The binder, a nanobody, covers a mostly helical face of a tautomerase cis-CaaD-like domain-containing protein from Mycobacteriales. Two helical stretches form this surface, with a row of acidic side chains beside a shallow hydrophobic patch. Every structure and binding outcome here is computed, and none has been measured.

Target sequence: MPFYQCLVPAGSLSVDTRAALAEAITDVHSTVTGAPRGFVNVLFVEYDPAAYFTAGKPNACSVINGNIRAGRDRETRARLLTELSRSWLSITGQDARSLLIGLNDVDPTSIMEAGLIMPAPGEEAEWLERNRHVLGELLCSQ

Starting binder: DVQLQASGGGSVQAGGSLRLSCVASQNIDEPVNMGWYRQVPGSQRERVALILGGFPFLAGSVEGRFTISRDNAKNSIYLQMNNLKPEDSAVYYCRAIKKKLYWGQGTQVTVSS

In silico complex, binder last:
């Protein structure tokens, strides 16, 4: 966790561009929040361009649906949104009106990753120590 | 297409310094980020340093010893490596993100005790 779902019109992004976007999203999240890169997940889902509507009219857009651990403050969320948008638009060349980004706060105790329920806020250090044998690879994948 | 040329590697005694350079061949105006990665045989590449939005970030293992900088006029980034340790021995790669990922060829850094 985090988990970023990137919904994009089919054929709008090459495989190489998706790889560049996944890396950029990982860099933005890890540098802005301090989270280890090994916990950043990015998924691309292609959709039929005819299936997206704005104001009742066809309008194919890119959508980033970011699920992040709750407890980030307003400034951090705003910086995530800003840097995610800048990175996406710079890489794709898309117009800002063709990109929608949403961030959802997720209670950490409602998250399972690597077979572990995530710690409540403030319990991260003890949880990391207790689970080092499972988490070692994720923490070293920078 | 962009080509990245990494240089400045070599052999040095522990406690020494090296300066790595990465020069973009062309068309590297305003990449999303540029950074340095390193790899020891049998391991995955790990991030060492990154410039994102003009702001530097260092991996914890090198913080206080390494510095990343950029010279836009020369399309270059640099990694100043001070107080080198044997565990810093690796092949160092530069990377840029633009329309896709661009990797430089590695430059070997060897630190002897």
């Amino acid at each position: 966790m985090p988990f970023y779902q990137c919904l994009v019109p089919a054929g709008s992004l090459s495989v190489d561009t998706r790889a560049a976007l996944a890396e950029a999203i990982t860099d933005v999240h890890s540098t802005v929040t301090g989270a280890p890169r090994g916990f950043v997940n990015v998924l691309f889902v292609e959709y039929d361009p005819a299936a997206y509507f704005t104001a009742g009219k066809p309008n194919a857009c890119s959508v980033i649906n970011g699920n992040i651990r709750a407890g980030r403050d307003r400034e951090t969320r705003a910086r995530l949104l800003t840097e995610l948008s800048r990175s996406w638009l710079s890489i794709t060349g898309q117009d800002a009106r063709s990109l929608l980004i949403g961030l959802n706060d997720v209670d950490p105790t409602s998250i399972m990753e690597a077979g572990l329920i995530m710690p409540a806020p403030g319990e991260e250090a003890e949880w990391l120590e207790r689970n080092r044998h499972v988490l070692g690879e994720l923490l070293c994948s920078q | 297409d962009v080509q990245l040329q990494a240089s400045g590697g070599g052999s040095v005694q522990a406690g020494g310094s090296l300066r790595l350079s990465c020069v973009a061949s062309q068309n590297i105006d305003e990449p999303v980020n540029m950074g340095w990665y390193r790899q020891v045989p049998g391991s995955q590449r790990e991030r060492v340093a990154l410039i994102l939005g003009g702001f530097p970030f260092l991996a914890g293992s090198v913080e206080g010893r390494f510095t990343i900088s950029r010279d836009n006029a020369k399309n270059s980034i640099y990694l100043q490596m001070n107080n080198l340790k044997p565990e810093d021995s690796a092949v160092y790669y530069c990377r840029a993100i633009k329309k896709k990922l661009y990797w430089g060829q590695g430059t070997q850094v060897t630190v002897s005790s």

Numbering runs sequentially along each chain, without an antibody scheme. In the starting model, the binder's CDR3 sets I97 against target A20, E23, A24 and I91, and uses R95 to form salt bridges with target E23 and D27. CDR2 lies over target D27, V28 and T31, while CDR1 reaches target D27, S87 and I91. From the framework, Y37 hydrogen-bonds to target E23 and R47 pairs with target D27. Each variant is made from the best design so far, the parent, and compared with it.

## Variant 1: G53E, F57K, K100M

The predicted interface after G53E, F57K and K100M is much less stable. In the parent, G53 of CDR2 grazes target R86, F57 rests on target T31, and K100 of CDR3 lies against target D16. The variant has no reliable pose, so its contacts cannot be read. Crowding at position 53 or losing the positive charge beside target D16 could contribute, but the edits cannot be separated.

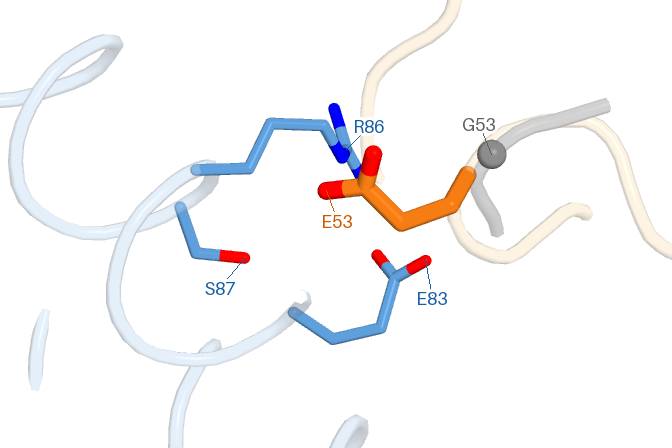
G53E laid onto the parent's pose, with the old residue in gray, the new side chain in orange, and target E83, R86 and S87 in blue. Here and below, any dashes link polar atoms that lie close in one sampled model; the discussion ignores those that don't recur across predictions.

## Variant 2: L50R, L52Y

With L50R and L52Y, the binder's modelled hold on the target loosens sharply. These CDR2 leucines sit against target D27 and V28, respectively, and without them the binder cannot be placed with confidence. An arginine near an aspartate looks attractive, but both replacements are larger than leucine and may not fit against the helix.

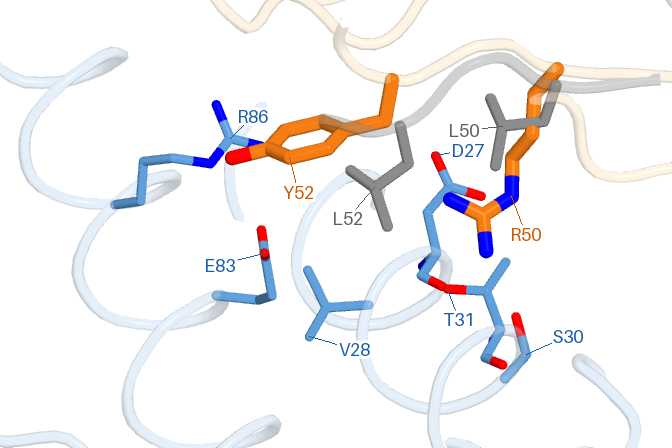
L50R and L52Y superposed on the parent's pose, near target D27, V28, T31 and E83.

## Variant 3: I97T, L101G

With I97T and L101G, the binder is predicted to grip the target far worse. The parent's I97 covers the hydrophobic patch, with L101 alongside on target A20 and E23. Threonine is smaller and more polar than isoleucine, and glycine has no side chain, so lost nonpolar packing may be why no convincing complex emerges.

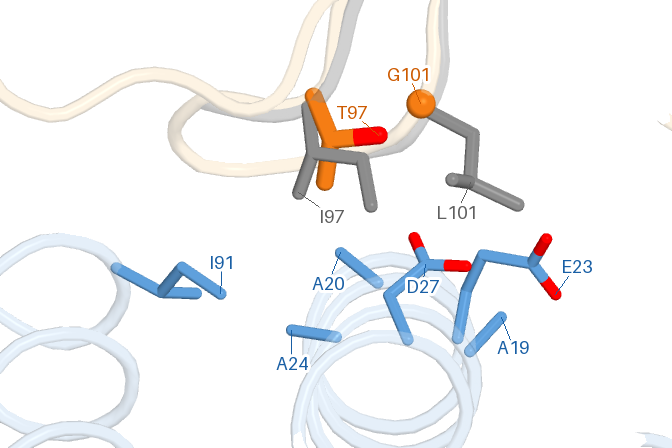
I97T and L101G on the parent's pose, facing target A20, E23, A24 and I91.

## Variant 4: K99R, L101H

After K99R and L101H, the computed interface is far less stable, and the pose is uncertain. The parent's K99 bonds to target T17 through its backbone, which arginine could in principle still do. Histidine puts a polar ring where leucine meets target A20 and E23, making it the likelier culprit, though neither edit is tested alone.

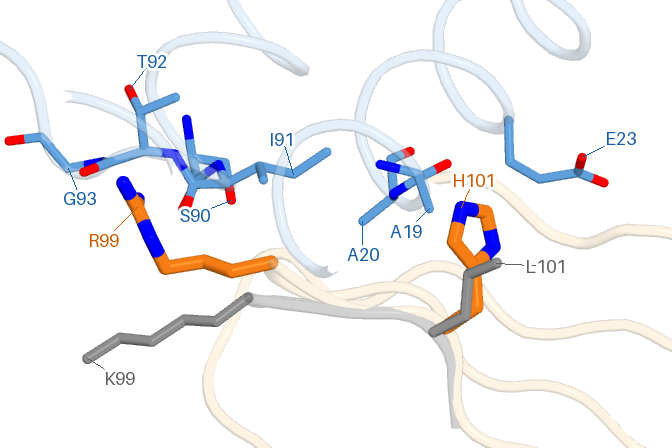
K99R and L101H overlaid on the parent's pose, with target A20, E23, I91 and T92.

## Variant 5: V32P, L50D, K100R

With V32P, L50D and K100R, the predicted hold weakens greatly. In the parent, V32 of CDR1 touches target S87 and I91, L50 meets target D27, and K100 meets target D16. No dependable pose remains. Proline may distort CDR1, and aspartate at position 50 would bring like charges together, so the result says little about the conservative K100R.

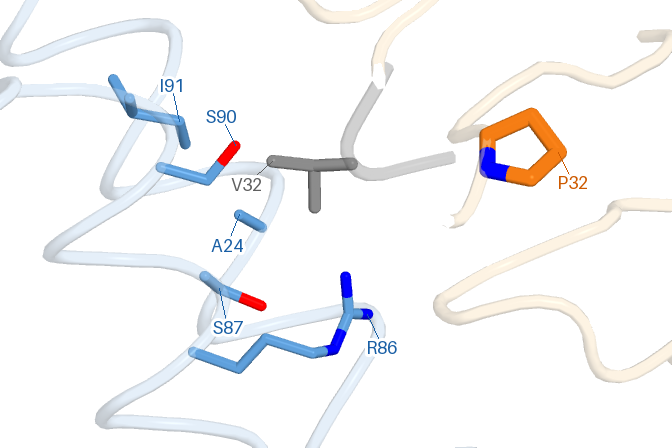
V32P placed on the parent's pose, beside target R86, S87, S90 and I91.

## Variant 6: I97L, L101I

With I97L and L101I, the binder is expected to grip the target far better. L97 keeps the contacts with target E23, A24 and I91 but leaves A20, while position 101 shifts from target A20 and E23 to A19 and A20. Between them, binder K98 gains a hydrogen bond to the backbone of target S90, and binder K99 gains a backbone-to-backbone bond with target T17.

Both edits preserve size and hydrophobicity and only move a branch point, which suggests that a better match of shape lets CDR3 settle against the target. The pair is carried forward in the new parent.

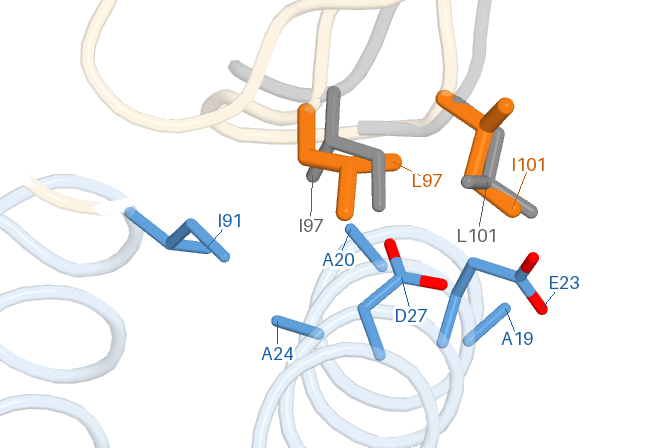
I97L and L101I against target A19, A20, E23, A24 and I91.

## Variant 7: G53I, F57I

The modelled interface after G53I and F57I is much less stable. Where glycine only brushes target E83 and R86, I53 presses against both and against target T82, and I57 still meets target T31. However, binder R47 loses its salt bridge to target D27. The added bulk may shift the binder, gaining local contact at the expense of the wider fit.

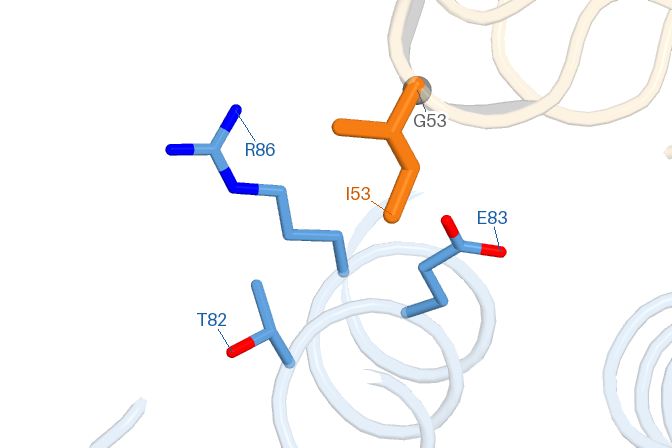
G53I beside target T82, E83 and R86.

## Variant 8: F55S, I101V

With F55S and I101V, the computed hold loosens. Position 55 skims target R79 as before, but V101 trades target A19 and A20 for E23. In CDR1, the backbones of P31 and V32 gain hydrogen bonds to target R86, and V32 settles on target S87. Meanwhile binder R47 loses its salt bridge to target D27, L50 leaves that same aspartate, and L97 leaves target I91. The binder seems to tilt toward CDR1, away from its central contacts.

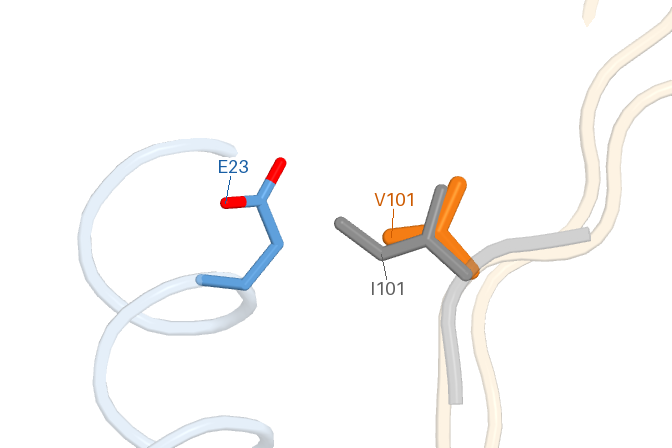
I101V beside target E23, with the parent laid onto the variant's pose.

## Variant 9: L50F, K98F

With L50F and K98F, the predicted grip is far worse, and the binder has no well-defined placement. Phenylalanine at position 98 cannot reproduce the lysine side chain's hydrogen bond to the backbone of target S90. At position 50, a rigid ring may be too large for the space leucine occupies against target D27.

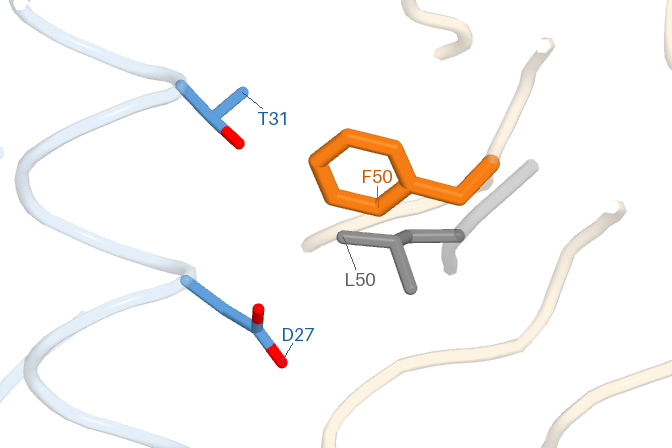
L50F near target D27 and T31.

## Variant 10: L97N, K98Y

The interface after L97N and K98Y is expected to be far less stable. Asparagine puts a polar amide where leucine covers target E23, A24 and I91, and tyrosine replaces the lysine bonded to target S90. There is no trustworthy pose to inspect, but burying an amide without partners is costly, and the neighboring ring may crowd the loop.

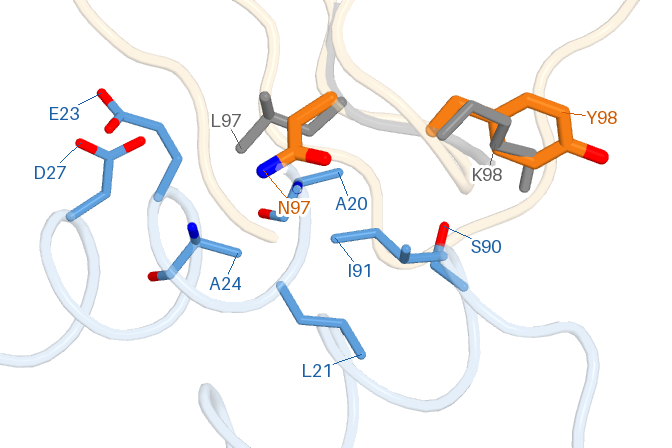
L97N and K98Y on the parent's pose, with target E23, A24, S90 and I91.

## Variant 11: G54D, K98G

With G54D and K98G, the modelled hold tightens. Position 54 makes no lasting contact before or after, and G98 gives up the bond to target S90, merely brushing target A20 and I91. These local contacts do not explain the gain. Elsewhere, binder F55 now lies against target T31 and R79, so the edits may act through loop conformation. Both pass into the new parent.

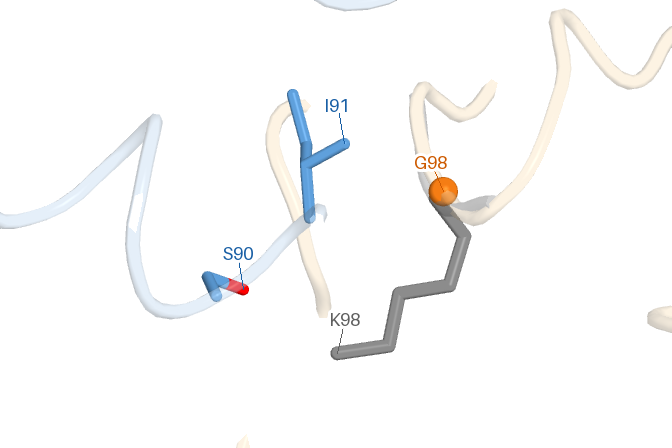
K98G next to target S90 and I91.

## Variant 12: E30D, F57R

With E30D and F57R, the computed grip is much worse. Binder position 30, previously free, now grazes target S90, while R57 stays against target T31 and adds a hydrogen bond to its backbone. Binder V32 gains contact with target S87 and I91, and binder N33 switches its hydrogen bond from target S87 to D27. But L52 comes off target D27, and K99 loses its backbone-to-backbone bond with target T17. These losses plausibly outweigh the additions.

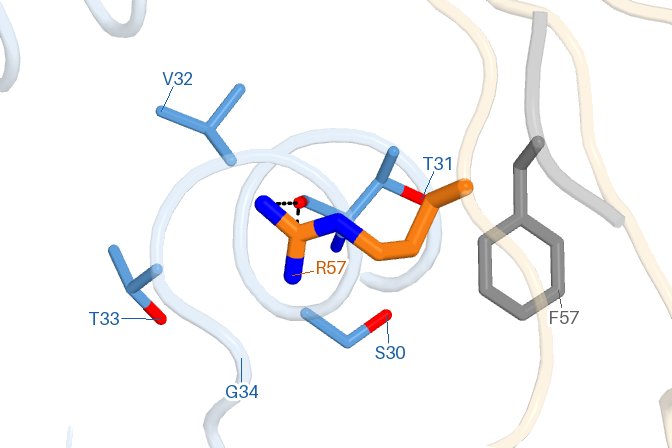
F57R alongside target S30, T31, V32, T33 and G34.

## Variant 13: F57H, R95W, K99T

After F57H, R95W and K99T, the predicted interface is far less stable, with no credible pose. In the parent, F57 rests on target T31, R95 bridges target E23 and D27, and K99 bonds to target T17 and the backbone of T92. Replacing arginine with a bulky neutral ring between two carboxylates is the obvious suspect, although threonine may also be too short to reach target T92.

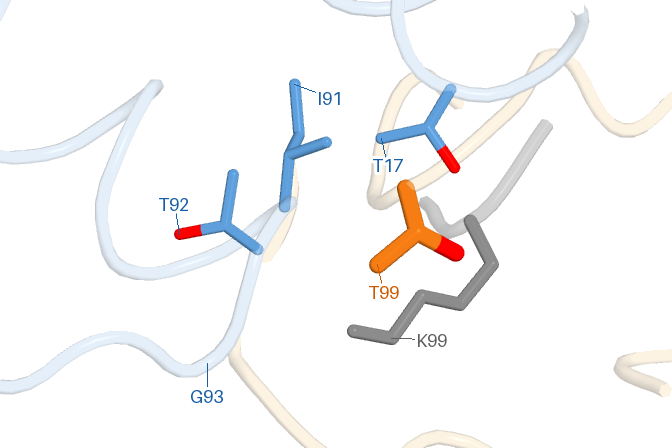
K99T superposed on the parent's pose, among target T17, I91, T92 and G93.

## Variant 14: V32A, F57S, K100R

With V32A, F57S and K100R, the hold is predicted to tighten. Whereas binder V32 only skims target S90, A32 bonds to it through its own backbone and sits against target R86. S57 retains the contact with target T31 and R100 that with target D16, though binder F55 leaves target R79. Alanine may let CDR1 approach more closely, and arginine suits an acidic neighbor, but the credit belongs to the set. This variant becomes the parent.

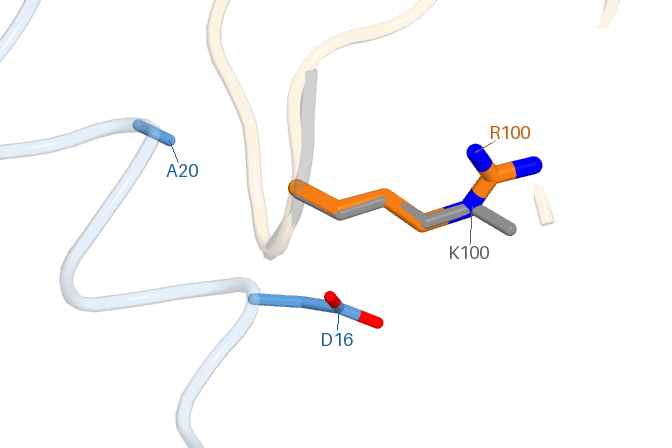
K100R near target D16 and A20.

## Variant 15: D29T, N33K

With D29T and N33K, the modelled binder grips far worse. Position 29 has no stable contact in either form, and K33 hydrogen-bonds to target S87 just as asparagine does. Binder L52 moves from target D27 to E83, perhaps displaced by the longer lysine, but so modest a rearrangement does not fully explain the size of the loss.

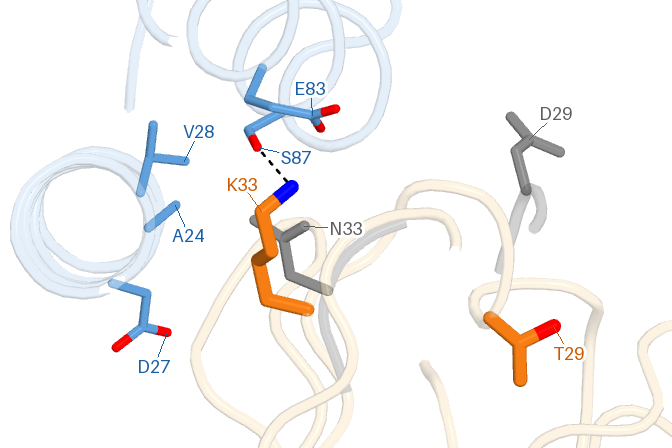
N33K and D29T, with target D27, V28, E83 and S87.

## Variant 16: L97E, G98A

The computed interface after L97E and G98A is much less stable, and the binder finds no clear seat. Glutamate replaces the leucine on target E23, A24 and I91, probably burying a negative charge beside an acidic helix. Alanine adds a methyl group where glycine passes target A20 and I91, and its separate effect is unknown.

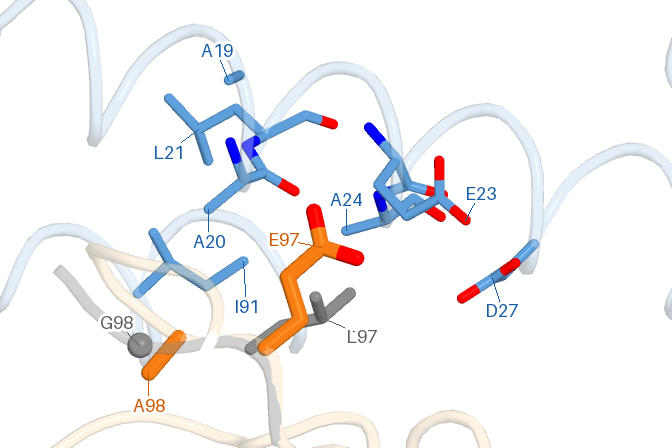
L97E and G98A overlaid on the parent's pose, facing target A20, E23, A24, D27 and I91.

## The resulting design

The best design is variant 14, predicted to bind far better than the start, with a confidently modelled interface. It carries V32A, G54D, F57S, I97L, K98G, K100R and L101I.

Final binder: DVQLQASGGGSVQAGGSLRLSCVASQNIDEPANMGWYRQVPGSQRERVALILGDFPSLAGSVEGRFTISRDNAKNSIYLQMNNLKPEDSAVYYCRALGKRIYWGQGTQVTVSS

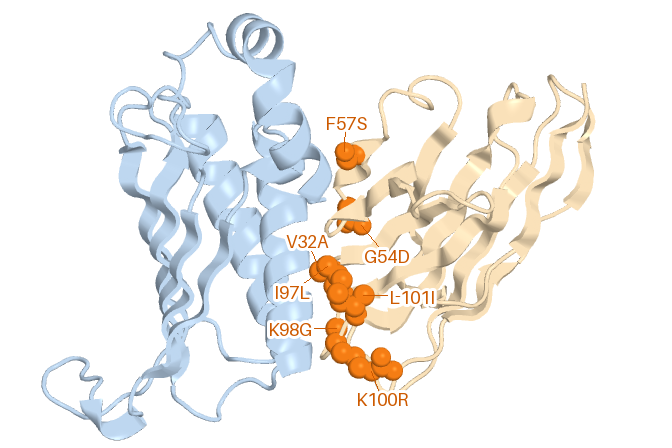
The whole final complex, with the target in pale blue, the binder in pale orange, and side chains that differ from the start as orange spheres.

## What this target wants

The predictions favor a CDR3 that combines aliphatic packing with positive charge. Leucine at 97 covers target E23, A24 and I91, and isoleucine at 101 covers target A19 and A20. Around them, R95 pairs with target E23 and D27, R100 lies against target D16, and K99 ties the loop to target T17 and T92. Position 98 can do without a side chain.

On the flanks, the favored binder keeps leucines at 50 and 52 over the stretch from target D27 to T31, with F55 and a small S57 against target T31. It stays compact at G53 and at A32, beside target R86 and S90, and keeps a neutral N33 bonded to target S87.

The predictions disfavor variants with polar or acidic residues at 97, smaller or polar ones at 101, charged or aromatic ones at 50, bulk at 53, or basic ones at 33 and 57, as well as the one lacking R95. Since every edit comes with others, these preferences are inferences. Extra contacts at one spot are a poor guide on this surface, where the models appear to reward side chains that let all three loops sit well together.